# A nanobody against the helical face of a coiled-coil protein

The most distinctive residue of this site was an arginine, approached by both CDR1 and CDR2 of the starting nanobody. It lay on a helical, highly charged face of the target, a coiled coil domain-containing protein from Pseudomonadota, of which this sequence may be a single domain.

Target: MADLEHYKAKLNAQLDEWKADLDKMRAKADSKSADARKEMNESIEALESKLAQGRSKLEELRGASTEAFESMRAGANNAWDSIKEAFDKAKSKF

Starting nanobody: DVQLQESGGGLVQAGGSLRLSCAASGSVSLIASMGWWRQAPGKEREFVARIYDNGGTALADSVKGRFTISIDSAENTLALQMNRLKPEDTAVYYCFAIAPRKYWGQGTQVTVSS

Predicted structure:
């Protein structure tokens, strides 16, 4: 019970940090010429998709029974790893 | 899933104005951004404008100062106000949304006569 709540809180905090990173990337792209913005906008769209997938996964966890907790944990960890990798890869373009 | 329905297209003289609307329904809480692309006959689809979930906007350089993008979040309706229209703005205008995948509307025709 307490472990599940701490786990969900940790996942949510990471989404909030990535959302802040995304908002900074959006602002940087807006300051660029049209040609430079095209590749940056493609990266932004991909990160938007990853964050939305993460939010959807977190809602699944919030609705899950405690019996389902361990079976969902690996999938959530994999999803968060995928989001982290996407943000790390995109950083060089910003 | 998200469904998008455009409206407001039509025929207008150069210098005129037109307002496009795009109503979103379905899983709208997952929308990260919405926007508009356009496609003129024989050309590739090109970006026009987008609005983010933080209220920020981006517009193509060719439409800055003439087009304004906005959203009525209570009705989940995206709008594109198009002023000082030029014949080169003639195209089918497509609404899109990221939620989490990319969704497209069916398009609305805008024709600007000289």
């Amino acid at each position: 019970m307490a472990d599940l709540e701490h786990y969900k809180a940790k996942l949510n905090a990471q989404l909030d940090e990535w959302k802040a990173d995304l908002d900074k990337m959006r602002a940087k792209a807006d300051s660029k010429s049209a040609d430079a913005r095209k590749e940056m906008n493609e990266s932004i769209e991909a990160l938007e998709s990853k964050l939305a997938q993460g939010r959807s996964k977190l809602e699944e966890l919030r609705g899950a029974s405690t019996e389902a907790f361990e079976s969902m944990r690996a999938g959530a960890n994999n999803a968060w790893d995928s989001i982290k990798e996407a943000f790390d890869k995109a950083k060089s373009k910003f | 899933d998200v469904q998008l329905q455009e409206s407001g297209g039509g025929l207008v003289q150069a210098g005129g104005s037109l307002r496009l609307s795009c109503a979103a329904s379905g899983s709208v809480s997952l929308i990260a951004s919405m926007g508009w692309w356009r496609q003129a006959p024989g050309k590739e689809r090109e970006f026009v404008a987008r609005i983010y979930d933080n209220g920020g906007t981006a517009l193509a350089d060719s439409v800055k100062g003439r087009f304004t993008i906005s959203i009525d979040s209570a009705e989940n309706t995206l709008a594109l106000q198009m002023n000082r229209l030029k014949p080169e703005d003639t195209a089918v205008y497509y609404c899109f949304a990221i939620a989490p995948r990319k969704y497209w509307g069916q398009g609305t025709q805008v024709t600007v006569s000289s």

The structures were computed, so every effect on binding described here is a prediction, not a measurement. Numbering runs sequentially along each chain and follows no antibody scheme. Each trial applied script-chosen mutations to the running best, initially the starting nanobody.

## The edges of the interface

The first trial made F96Q at the base of CDR3, where the binder's Phe96 only grazed the target's Glu45. The variant was far inferior by the score and could not be placed reliably on the target. So faint a contact hardly explained the loss; the ring may instead have supported the nanobody's own loop structure.

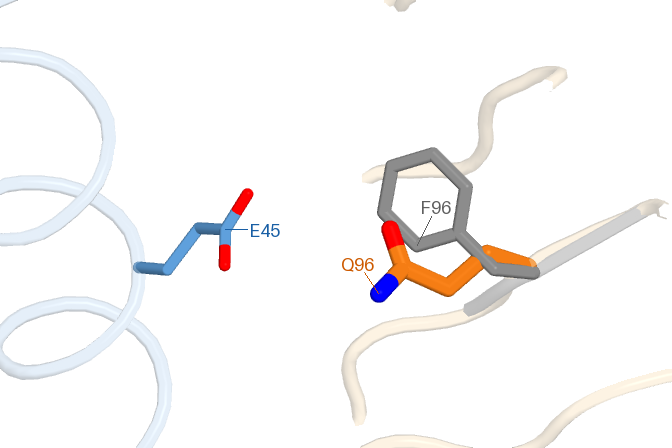
F96Q overlaid on the earlier pose near Glu45, with the old side chain gray, the new one orange and target residues blue. Each close-up shows one of several predicted models, with close polar atoms joined by dashes; the discussion ignores those that don't recur across predictions.

L59E put an acid in CDR2, replacing a leucine that brushed the target's Arg37. It was predicted to be harmless but brought no gain, and was not kept. Glu59 found no lasting partner, suggesting that a nearby opposite charge was not enough to make a salt bridge.

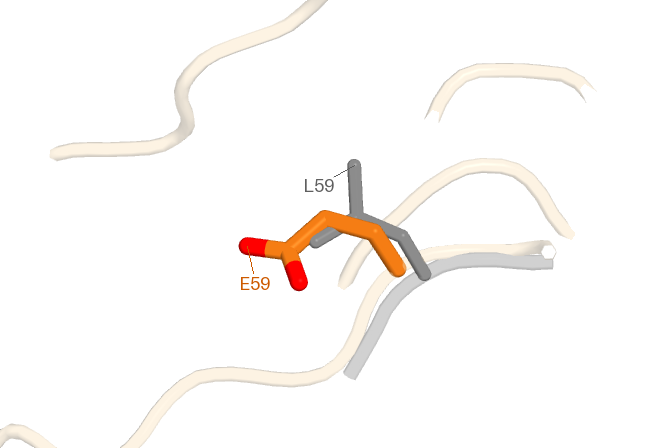
L59E, with no target residue close enough to be drawn.

## CDR2 and the target's Lys19, Asp23 and Arg26

Y52N removed the CDR2 ring that lay against the target's Arg26. The modelled interface deteriorated, and no dependable binding orientation emerged. An aromatic ring offers arginine a broad surface to rest on, which a short amide probably could not supply.

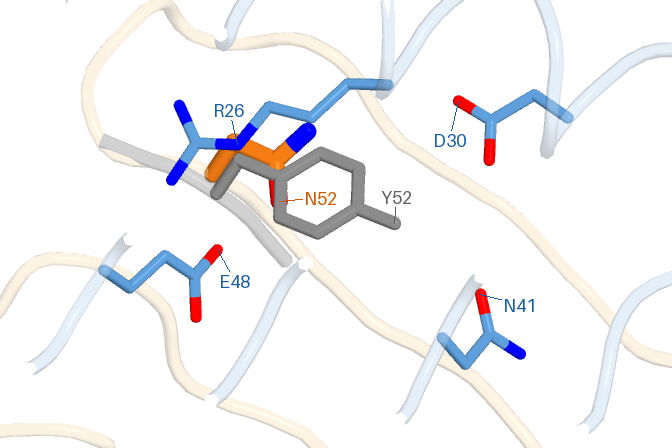
Y52N with the target's Arg26, Asp30, Asn41 and Glu48.

N54S shortened a CDR2 residue that hydrogen-bonded to the target's Asp23 and nestled against it. This was computed to be unfavorable. Ser54 only skimmed the target's Lys19, Asp23 and Arg26, so its hydroxyl presumably fell short of the bond that the amide had made.

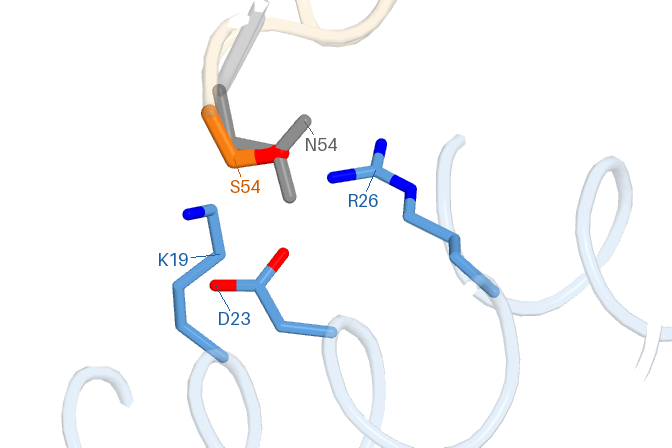
N54S with the target's Lys19, Asp23 and Arg26.

Next door, D53S removed a charge with mixed surroundings: the binder's Asp53 formed salt bridges to the target's Lys19 and Arg26, but also sat near its like-charged Asp23. The mutation was predicted to be very harmful, leaving the nanobody's placement uncertain. The salt bridges apparently mattered much more than any relief from repulsion.

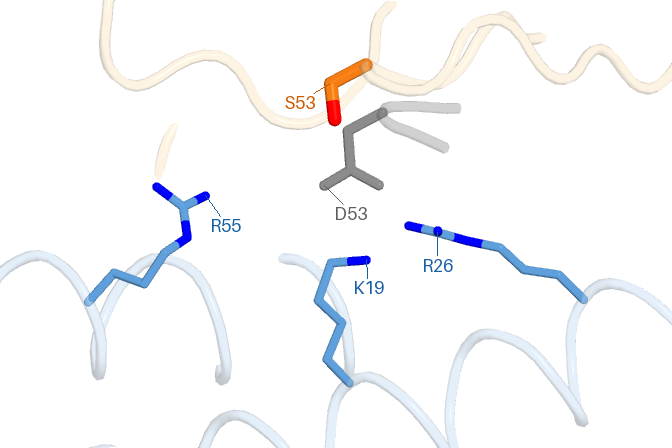
D53S with the target's Lys19, Arg26 and Arg55.

## CDR3 and the far end of CDR2

A58Y/R101Q changed two peripheral residues: Ala58 in CDR2 lightly touched the target's Asp30, and Arg101 in CDR3 its Ser49. The pair was about level by the score and was not carried forward. Tyr58 leaned on the target's Arg37 and hydrogen-bonded to it, while Gln101 held no persistent contact. Either the new interactions were worth little or the mutations offset each other.

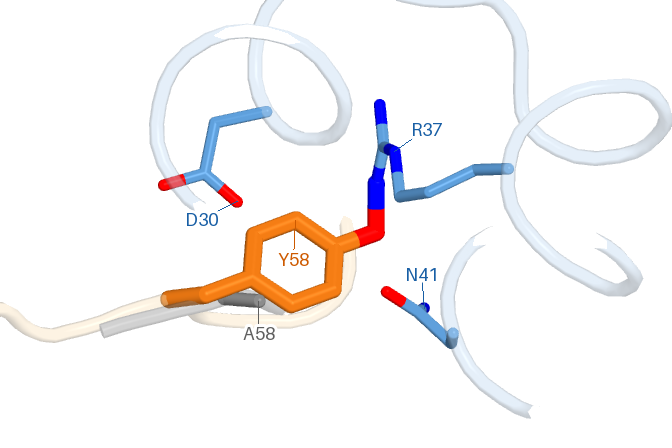
A58Y with the target's Asp30, Arg37 and Asn41.

P100W replaced the CDR3 proline that rested on the target's Ser49, Ala52 and Gln53 and made a backbone hydrogen bond to Ser49. The modelled interface deteriorated sharply, and no credible pose remained. The indole was probably too bulky for a place where the loop ran so close to the helix.

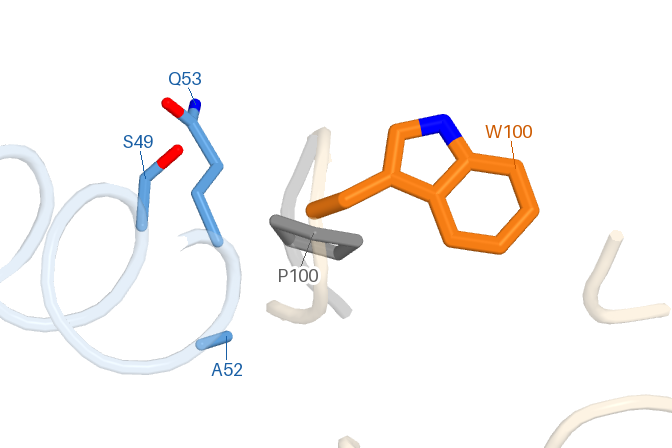
P100W overlaid on the earlier pose, with the target's Ser49, Ala52 and Gln53.

Also in CDR3, F96L/I98P altered the phenylalanine that grazed the target's Glu45 and the isoleucine that lay across its Glu45, Glu48 and Ser49. Together they were computed to be strongly unfavorable, with no settled arrangement of the complex. Proline could have bent the loop and cost packing surface, or the missing ring could again have mattered; the trial did not separate the two.

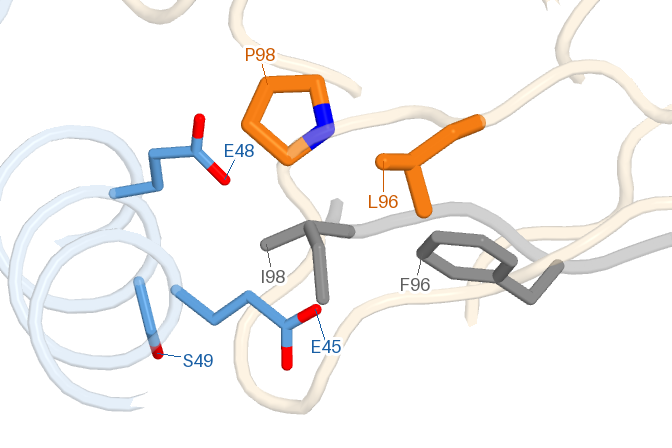
F96L/I98P with the target's Glu45, Glu48 and Ser49.

Y52D/P100V exchanged both the tyrosine on the target's Arg26 and the proline on its Ser49, Ala52 and Gln53. By the score, the variant was far inferior, and its position on the target was unresolved. As with Y52N, losing the ring was a plausible cause, even with an acid to attract the arginine, but valine's share was unknown.

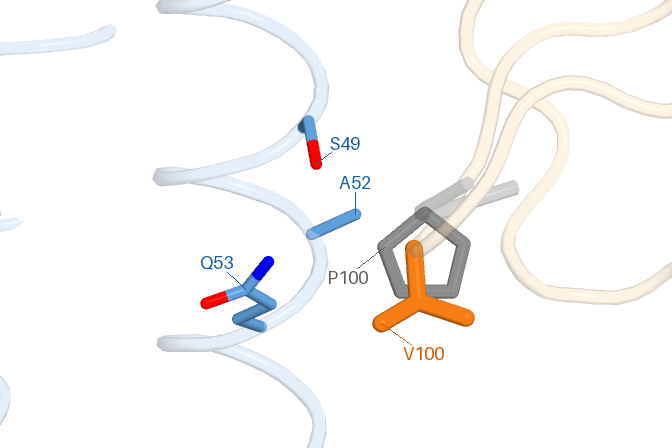
P100V overlaid on the earlier pose, with the target's Ser49, Ala52 and Gln53.

A58N put an amide on the small CDR2 residue just within reach of the target's Asp30. In this background it was predicted to be very harmful, and the model gave no trustworthy pose. Alanine's marginal contact did not explain the result.

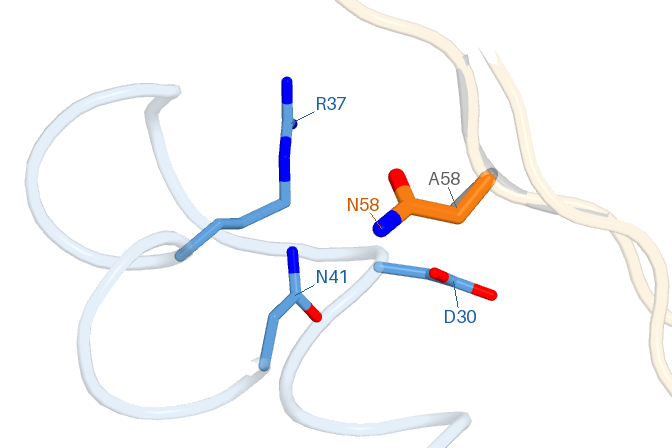
A58N overlaid on the earlier pose, with the target's Asp30, Arg37 and Asn41.

## The target's acids: Glu45, Glu48 and Asp23

S33R replaced the CDR1 serine that hydrogen-bonded to the target's Glu48. It was computed to be roughly neutral and was not retained. Arg33 formed salt bridges with the target's Glu45 and Glu48, while the binder's Arg50 traded its bridge to Glu45 for one to the target's Asp30. The binder's Asp61 also lost its bridge to the target's Arg37, and Ile98 its packing against the target's Ser49. The added charge seemed to reshuffle interactions without net benefit.

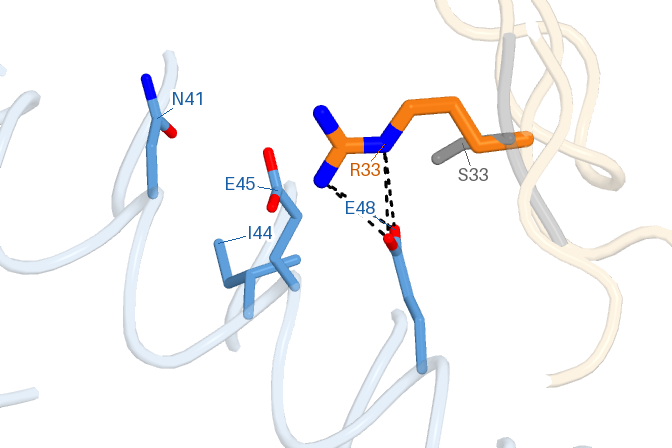
S33R with the target's Asn41, Ile44, Glu45 and Glu48.

R50V took away the CDR2 arginine that lay along the target's Glu45 and paired with both that acid and Glu48. The modelled interface deteriorated severely, with no convincing placement. Valine has neither the reach nor the charge of arginine, and probably left this acidic patch poorly compensated.

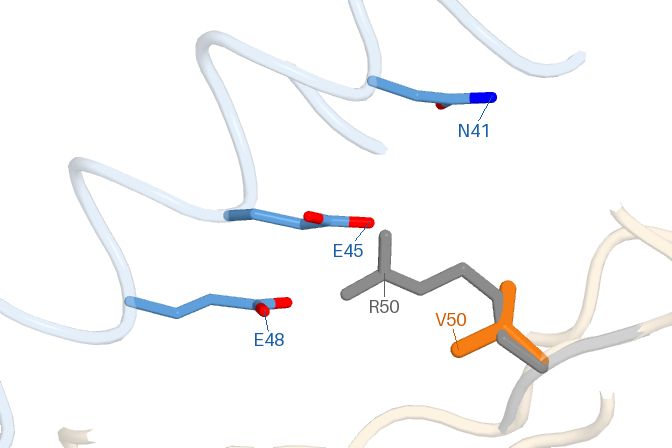
R50V overlaid on the earlier pose, with the target's Asn41, Glu45 and Glu48.

N54R introduced a positive charge where asparagine had hydrogen-bonded to the target's Asp23. This was computed to be highly unfavorable, and the complex was too uncertain to read contacts from. Arginine may have been too long, or repelled by the target's nearby Lys19 and Arg26. Together with N54S, it suggested a position particular about side-chain size.

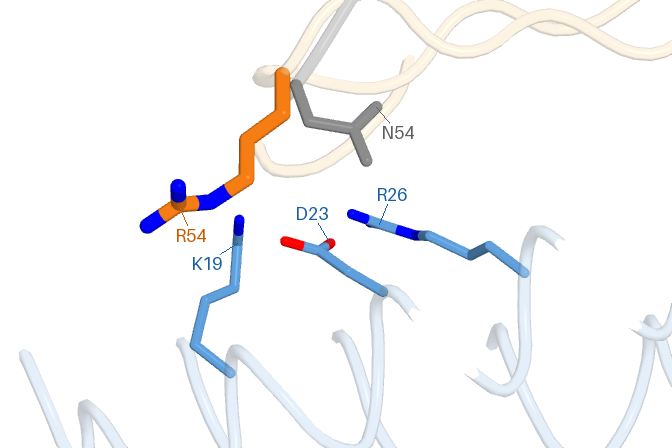
N54R overlaid on the earlier pose, with the target's Lys19, Asp23 and Arg26.

## The loops around the target's Ala52 and Asp30

The running best was still the starting nanobody when A32F/R101Q was tried. Ala32 in CDR1 touched the target's Glu48 and made a backbone hydrogen bond to its Arg26, while Arg101 skimmed its Ser49. The pair was superior by the score and became the running best.

Phe32 preserved alanine's contacts and spread onto the target's Lys19, Leu51, Ala52 and Arg55. The binder's Leu30 also settled against that arginine, whereas Gln101 stayed marginal. The ring plausibly covered a nonpolar patch formed by leucine, alanine and the aliphatic stems of charged residues. The contacts pointed to Phe32, but neither mutation was tested alone, so the credit belonged to the pair.

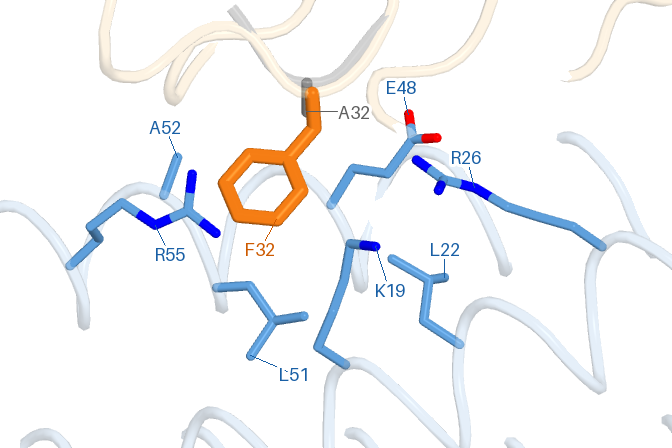
A32F with the target's Lys19, Leu22, Arg26, Glu48, Leu51, Ala52 and Arg55.

A58N was then tried on this new background, where Ala58 still just reached the target's Asp30. This time it was predicted to be helpful, and it was kept. Asn58 made only glancing contact with the target's Asp30 and Arg37, which did not account for the reversal. Perhaps an interface better anchored elsewhere could accommodate the amide.

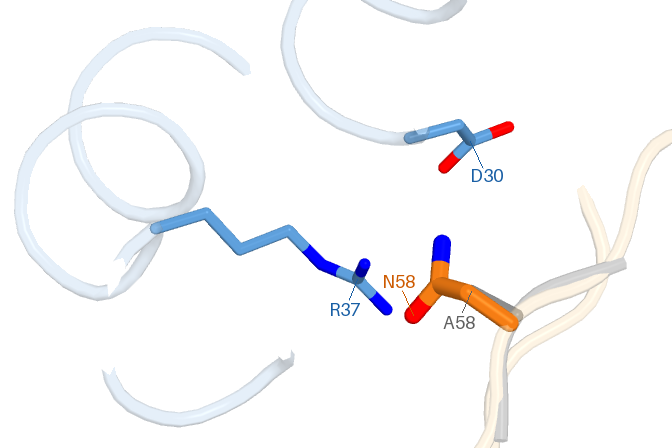
A58N with the target's Asp30 and Arg37.

P100S returned to the CDR3 proline, with its backbone hydrogen bond to the target's Ser49 and its packing against Ser49, Ala52 and Gln53. The modelled interface improved greatly, and the variant became the running best. Ser100 made a backbone hydrogen bond to the target's Gln53, and the binder's Ala99 took over the one to Ser49. In exchange, the binder's Ile98 came off Ser49, and its Ser29 lost a backbone hydrogen bond to the target's Arg55. Serine likely freed the backbone from proline's constraint without the bulk of tryptophan or the branching of valine.

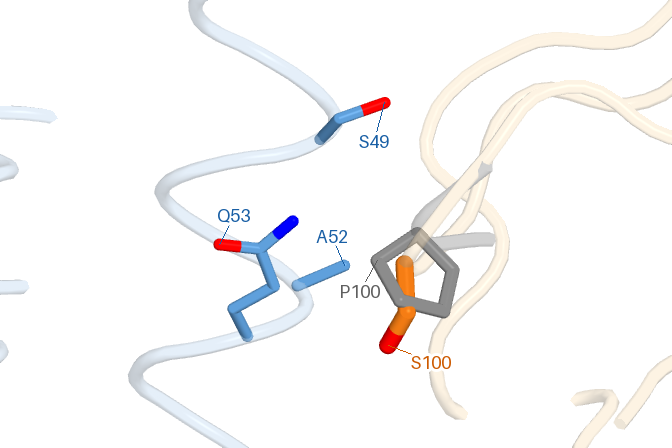
P100S with the target's Ser49, Ala52 and Gln53.

## The whole interface

The best design overall carried A32F/A58N/P100S/R101Q and was far superior to the start by the score. In its confidently modelled complex, the binder's Asn58 hydrogen-bonded to the target's Asp30.

Final nanobody: DVQLQESGGGLVQAGGSLRLSCAASGSVSLIFSMGWWRQAPGKEREFVARIYDNGGTNLADSVKGRFTISIDSAENTLALQMNRLKPEDTAVYYCFAIASQKYWGQGTQVTVSS

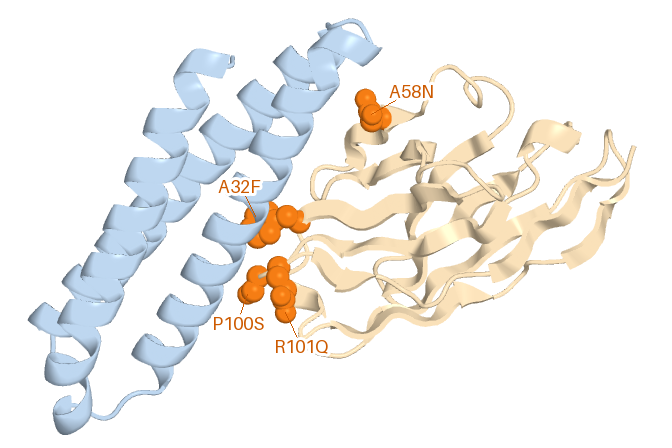
The final complex, with the target pale blue, the binder pale orange and the side chains changed by A32F/A58N/P100S/R101Q as orange spheres.

The predictions favored a binder that matched both charged regions of the target: an acid at binder position 53 for Lys19 and Arg26, and arginine at 50 for Glu45, which the binder's Lys102 also engaged. They favored an aromatic ring at 52 against the target's Arg26 and an amide at 54 for its Asp23. The gains came with phenylalanine at 32 over the target's Leu51 and Ala52, introduced alongside glutamine at 101, and with a small, flexible serine at 100. Asparagine at 58 was favored only after A32F/R101Q.

The predictions argued against removing the charges at binder positions 50 and 53, giving up the rings at 52 and 96, or putting a very large side chain at 54 or 100. Proline in place of the binder's Ile98 was suspect too, though never tested alone. Extra charges at 33 and 59 bought nothing: on this highly charged target, the modelled gains appeared to come mainly from nonpolar packing and a better-fitting loop backbone.